A surface rich in arginine, with hydrophobic side chains and a glutamate in its midst, poses a chemical problem: a binder must accommodate positive charge, negative charge and nonpolar patches at close quarters. Here that surface belongs to a Streptomyces restriction endonuclease, and the binder is a 91-residue helical miniprotein. All structures and binding effects are computed estimates, with no experiment behind them.

Target: MTYGSIVHDPTSSLDADIPLDRSLHEQLAATVLSWTPGDDSLPPTADIEQVALRLTGYANLLVREVQSTAMALPRDGQASTVAARTLAHIAIGEAIRRLSVPPVPGRHPLRVAQSQARLVRALHVALDRVLAAAPVSVTSP

Starting binder: MSKEEEELFNELFPPEFIDLIADDLAEDDDEIDEDDLELAKKFGTKLALFIARSIVKNGYEPDYETIQRLQQEKKEEFKKERKELKKKRKQ

The two are predicted to dock like this:
């Protein structure tokens, strides 16, 4: 199962392939949510703004994955399928609203970054639920 | 709350989702303090319970527009309650 393709420079992976690096974005979201307004350890405002932009870009990709996966769920009436699709609708709706409208002018960058961090965390939960609810079209043993 | 409703609520609305909903409810307001966040979570939980009960009782999946409308209604209720509580605490 190990791919032997080594076309990517290992050091360029430090720039992170945003769509495929869930662990990194989970860690980033948790870090952002740990920040407290007025804390002496807060990064400079420009860095907080860059983190918010990174989380926004990731959320945009994640929304598409959640939407695509949720649309593939069967309309079979099963409670798990209904629950997963409802969760996805809520997360997608919040994401669309938040990603389609610029931040409120003058809003503190930390609040913006934390809002995007919460969105990413909820989208990950939604994705997990729709994946878990996908029909176990069991690949034959 | 019935056992069936509680199970559906817990399945549908993990803490990450309550946090998302609460964040949305408070989105229009500035200078959100810790009490405001707790109030927003309270209203977010109320919205979650309403949705869960609708699924259990009516046996249907709310669509995107219905969820958006319910979220907007709860946002207005949050704003009203917040204003009332801030007014009372200043007296």
């Amino acid at each position: 199962m190990t791919y032997g393709s080594i076309v990517h420079d290992p050091t360029s992976s430090l720039d992170a392939d945003i769509p495929l690096d869930r662990s990194l974005h989970e860690q980033l979201a948790a870090t952002v949510l740990s920040w407290t307004p007025g804390d002496d350890s807060l990064p400079p405002t420009a860095d907080i703004e860059q983190v918010a932009l990174r989380l926004t870009g990731y959320a945009n990709l994640l929304v598409r994955e959640v939407q695509s996966t949720a649309m593939a769920l069967p309309r079979d009436g099963q409670a798990s399928t209904v629950a997963a699709r409802t969760l996805a609708h809520i997360a997608i709706g919040e994401a669309i609203r938040r990603l389609s409208v610029p931040p409120v002018p003058g809003r503190h960058p930390l609040r913006v970054a934390q809002s995007q961090a919460r969105l990413v965390r909820a989208l990950h939960v939604a994705l997990d639920r729709v994946l878990a609810a996908a029909p176990v079209s069991v690949t034959s043993p | 709350m019935s056992k069936e409703e509680e199970e559906l609520f817990n399945e549908l609305f993990p803490p990450e989702f309550i946090d998302l909903i609460a964040d949305d409810l408070a989105e229009d307001d500035d200078e959100i303090d810790e009490d405001d966040l707790e109030l927003a979570k309270k209203f977010g939980t109320k919205l979650a319970l309403f949705i869960a009960r609708s699924i259990v009782k009516n046996g249907y999946e709310p669509d995107y527009e219905t969820i958006q409308r319910l979220q907007q209604e709860k946002k207005e209720e949050f704003k009203k309650e917040r204003k009332e509580l801030k007014k009372k605490r200043k007296q």

Each variant carries one mutation in the binder and is compared with the template, the best design so far.

Problem: What does tryptophan do in place of Glu27, in helix 2?

Solution: The variant is a poorer predicted binder. It keeps the backbone hydrogen bond to target Arg107 and adds packing on target Val112 and Ser115. That apparently fails to repay the loss of negative charge near arginines.

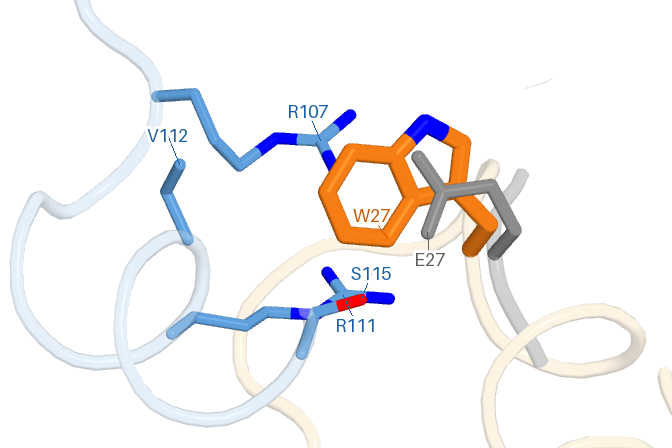
Tryptophan in place of Glu27 near Arg107, Val112 and Ser115, with the old side chain gray, the new orange and target residues blue. The close-ups each come from a single predicted structure, whose polar contacts are dashed; a bond that most other predictions lack is treated as absent in the text.

Problem: How does valine fare in place of Asp24, in helix 2?

Solution: This variant is predicted to bind more tightly and becomes the template. Aspartate forms a salt bridge with target Arg97 but sits against the like charge of target Glu94. Valine still packs on Glu94, without the charge. Relieving that repulsion may outweigh the lost bridge, though other contacts shift too: binder Gln71 loses its hydrogen bond to Glu94, and binder Glu27 moves close to that acid.

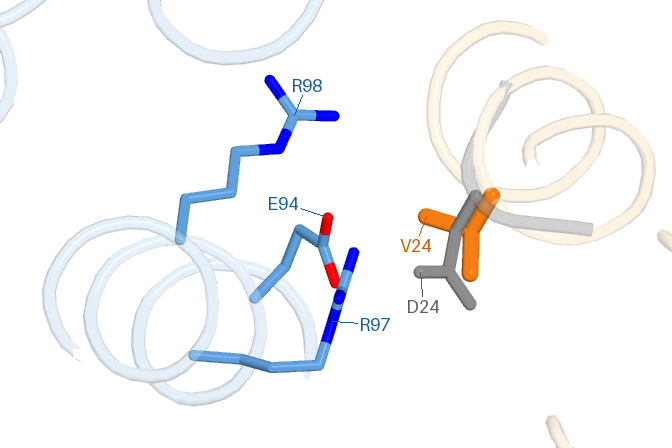
Valine in place of Asp24, beside target Glu94, Arg97 and Arg98.

Problem: What follows from glutamine in place of Ile32, in a loop?

Solution: It underperforms in silico. Both side chains pack on target Arg111, but the backbone hydrogen bonds from binder Ala26 to Arg111 and binder Glu27 to target Arg107 disappear. Isoleucine may help hold this stretch in position.

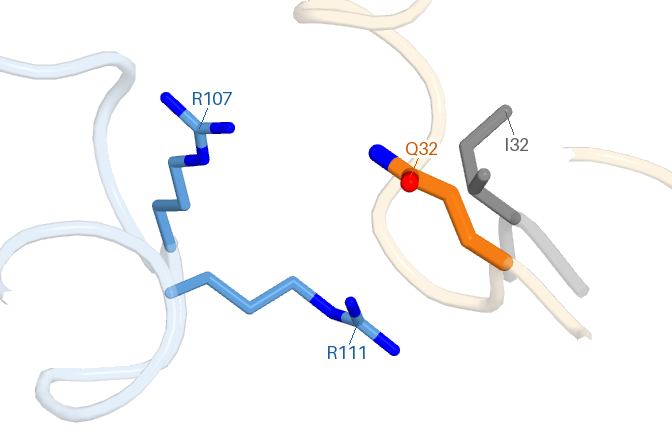
Glutamine in place of Ile32, with target Arg107 and Arg111.

Problem: What is the effect of asparagine in place of Asp23, in helix 2?

Solution: The result is a far poorer predicted binder. Aspartate forms salt bridges with target Arg98 and Arg118 and a hydrogen bond to target Ser115. Asparagine, similar in shape but neutral, keeps only packing on Arg118, suggesting that charge matters here.

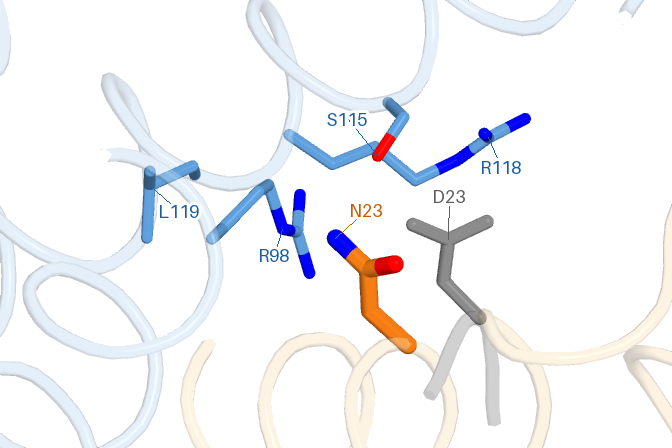
Asparagine in place of Asp23, with target Arg98, Ser115 and Arg118.

Problem: How does phenylalanine compare in place of Leu37, in helix 3?

Solution: Predicted binding is about the same, so leucine stays. The ring packs on target Arg118, where leucine makes no lasting contact, but this brings no evident benefit.

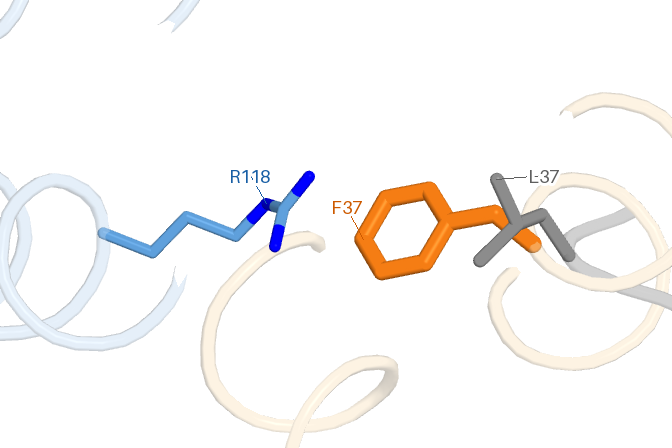
Phenylalanine in place of Leu37, near target Arg118.

Problem: What happens with valine in place of Tyr64, in helix 4?

Solution: The variant roughly matches the template in silico and is not kept. Tyrosine only grazes target Gly93, while valine makes no stable contact, so there seems little to lose.

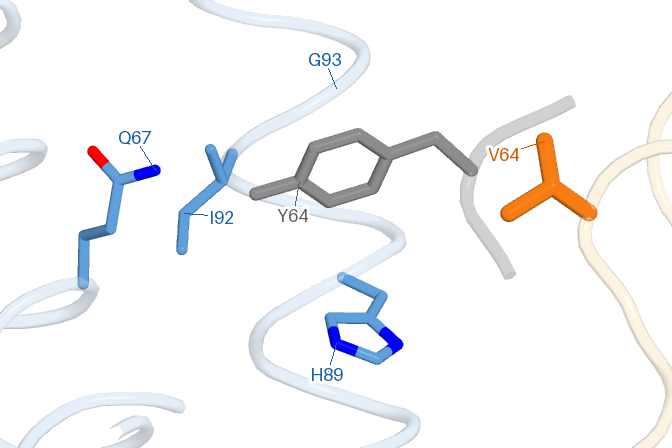
Valine in place of Tyr64, with target His89, Ile92 and Gly93.

Problem: What does glutamate do in place of Asp23?

Solution: It is predicted to bind far more weakly. Glutamate keeps the charge, yet loses the links to target Arg98 and Ser115 and merely brushes target Arg118. Taken with asparagine, this suggests that the site needs both the charge and the short reach of aspartate.

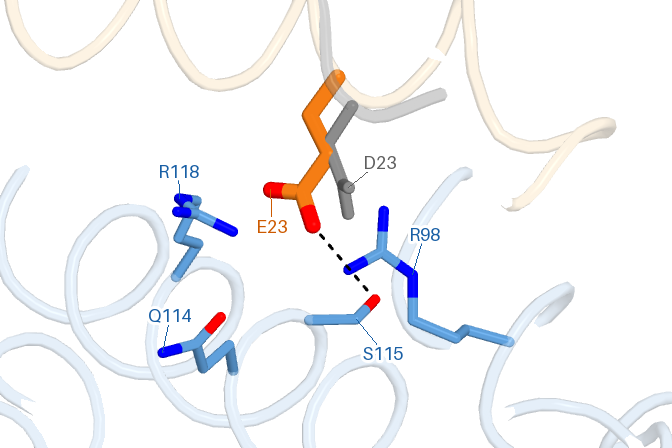
Glutamate in place of Asp23, with target Arg98, Ser115 and Arg118.

Problem: How does lysine fare in place of Glu11, in helix 1?

Solution: Predicted binding hardly changes, and glutamate stays. Glutamate only skims target Leu87 and Arg129. Lysine hydrogen-bonds to Arg129 through the backbone, which requires no particular side chain and may explain why charge reversal is tolerated.

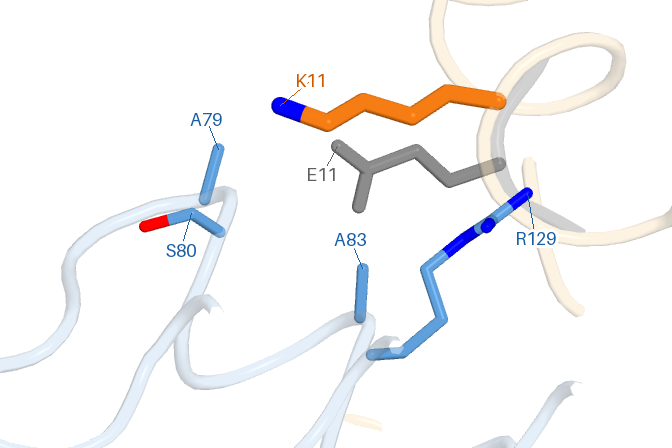
Lysine in place of Glu11, near target Ala83 and Arg129.

Problem: What comes of aspartate in place of Glu16, in helix 2?

Solution: The variant underperforms by a wide margin in silico. The salt bridge to target Arg121 survives, but packing on target Val125 is lost, as is that of binder Leu12 on target Leu87. Glutamate's extra methylene probably supplies useful nonpolar contact, and aspartate is also less suited to helices.

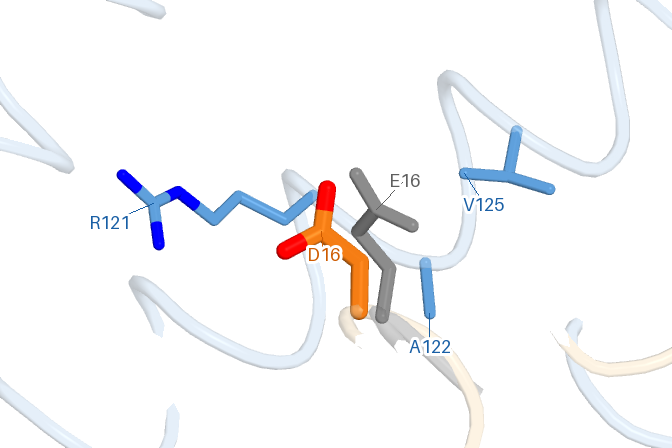
Aspartate in place of Glu16, with target Arg121 and Val125.

Problem: What about glutamate in place of Asp29, in a loop?

Solution: The two are comparable predicted binders, and the template stands. Either residue hydrogen-bonds to target Arg111 through the backbone, so side-chain length seems unimportant.

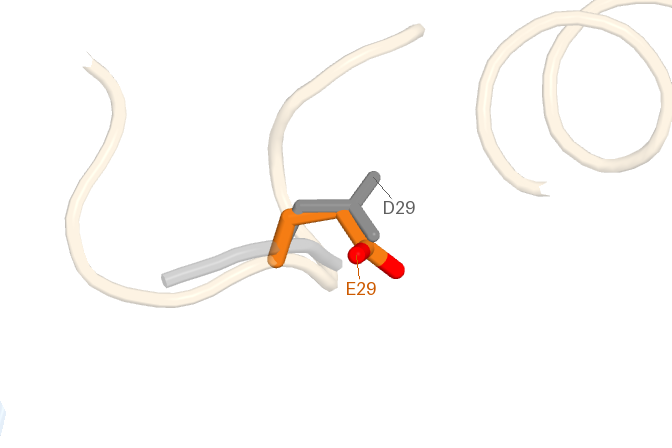
Glutamate in place of Asp29, with no target residue near enough to draw.

Problem: How does serine perform in place of Leu20, in helix 2?

Solution: Predicted binding is much weaker. Leucine packs on target Leu119 and Ala122, while serine trades those contacts for a hydrogen bond to target Glu94. Binder Glu16 also loses its hold on target Arg121. A small polar group is probably a poor filling for this hydrophobic space.

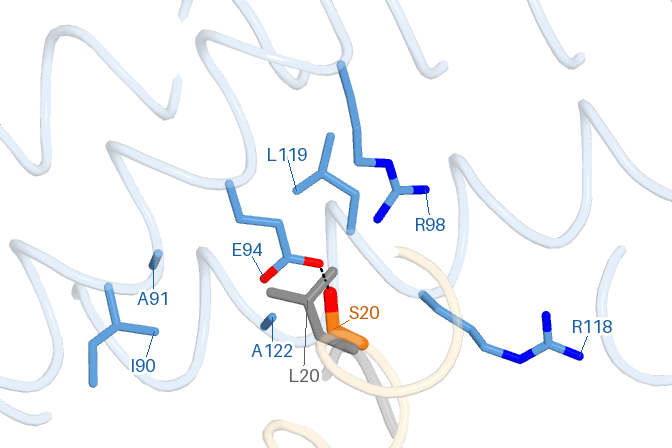
Serine in place of Leu20, with target Glu94, Leu119 and Ala122.

Problem: What is the effect of tyrosine in place of Phe17, in helix 2?

Solution: It makes a poorer predicted binder. Phenylalanine packs on target Leu87, Ile90, Ala91 and Ala122, whereas tyrosine loses the alanines. Its hydroxyl may be too bulky or too polar for the pocket.

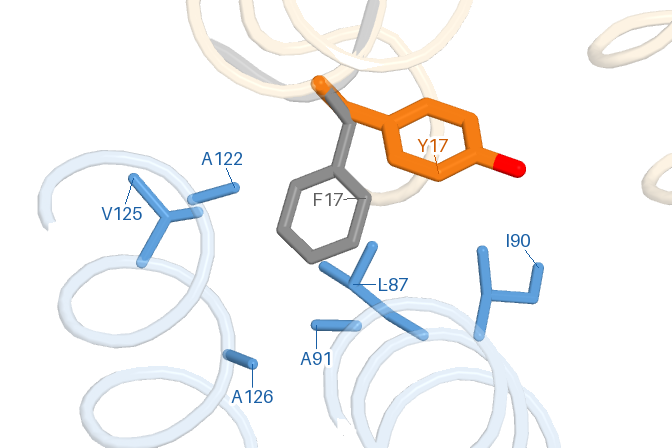
Tyrosine in place of Phe17, among target Leu87, Ile90, Ala91 and Ala122.

Problem: What does tyrosine do in place of Asp19, in helix 2?

Solution: In silico, it underperforms badly. Aspartate lies at the fringe of target Arg118 and Arg121. Tyrosine packs on Arg118, but binder Asp23 loses its hydrogen bond to target Ser115. The ring may disturb that network, and the lost negative charge may also count.

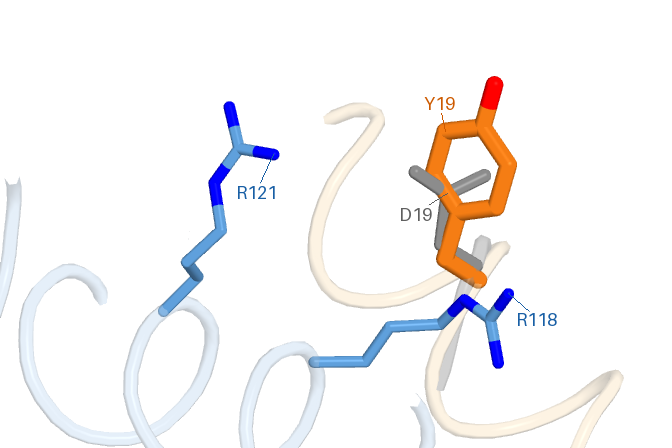
Tyrosine in place of Asp19, beside target Arg118 and Arg121.

Problem: How does tryptophan fare in place of Leu8, in helix 1?

Solution: There is little predicted difference, and leucine is retained. Leucine lightly touches target Ala83, and tryptophan finds no consistent partner, so its bulk appears to go unused.

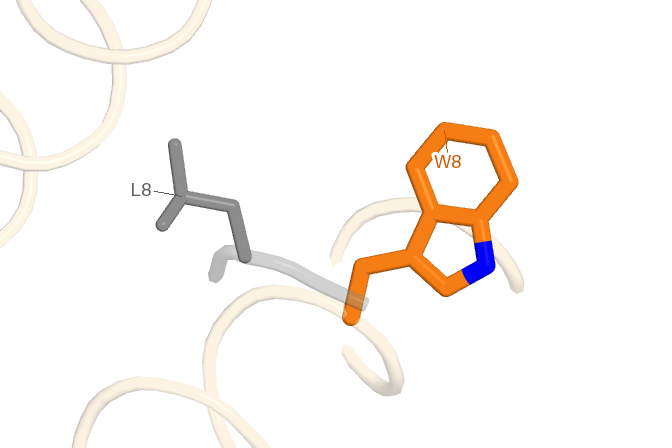
Tryptophan in place of Leu8, with the old binder overlaid on the new pose and no target residue near enough to draw.

Problem: What follows from glutamine in place of Phe17?

Solution: This variant is predicted to bind much more weakly. Of the target residues around the ring, glutamine packs only on Leu87. It fares worse than tyrosine, consistent with a pocket that prefers a large, wholly nonpolar side chain.

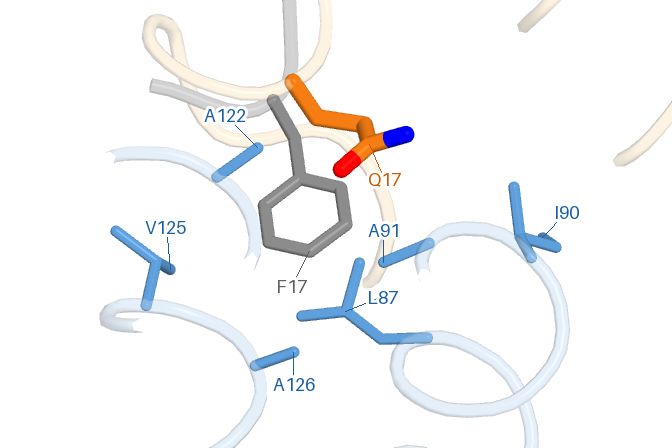
Glutamine in place of Phe17, among target Leu87, Ile90, Ala91 and Ala122.

Problem: What happens with asparagine in place of Gln68, in helix 4?

Solution: It outperforms the template in silico and replaces it. Glutamine has no lasting target contact, and asparagine just grazes target His89, which hardly explains the gain. Elsewhere, binder Glu7, Leu8 and Glu11 now pack on target Ala79, while binder Glu27 loses a salt bridge to target Arg97. A small shift in pose may be responsible.

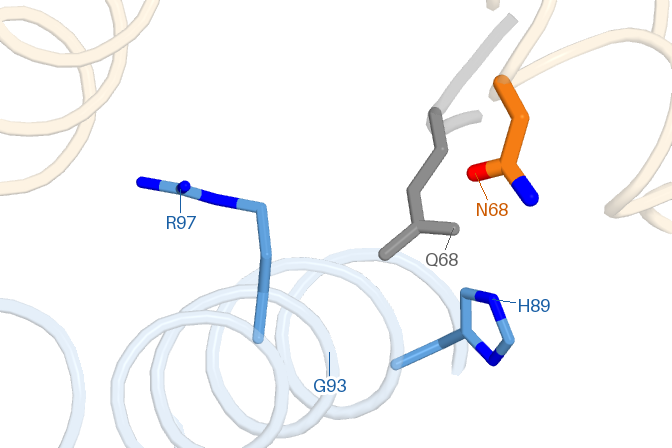
Asparagine in place of Gln68, with target His89, Gly93 and Arg97.

The best design carries valine in place of Asp24 and asparagine in place of Gln68. It is a far better predicted binder than the start, with a confidently modeled interface.

Final binder: MSKEEEELFNELFPPEFIDLIADVLAEDDDEIDEDDLELAKKFGTKLALFIARSIVKNGYEPDYETINRLQQEKKEEFKKERKELKKKRKQ

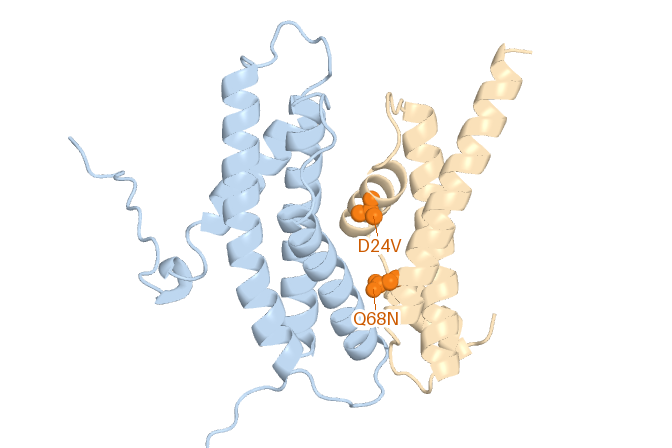
The final complex, with the target pale blue, the binder pale orange and the mutated side chains as orange spheres.

The predictions favor a binder whose helix 2 carries the interface. Phe17 fills the pocket of target Leu87, Ile90, Ala91 and Ala122, and Leu20 covers target Leu119 and Ala122. Both do best nonpolar. Acids should match their sites in length: short Asp23 for target Arg98, Ser115 and Arg118, and longer Glu16 for target Arg121 and Val125.

Beside target Glu94, the models prefer neutral valine to aspartate at binder position 24. They also favor keeping binder Asp19, Glu27 and Ile32, and adopting Asn68, whose benefit seems indirect. Avoid polar groups in the hydrophobic pocket, like charge against Glu94, and aromatic rings in place of acids near the arginines, since added packing alone does not ensure tighter predicted binding.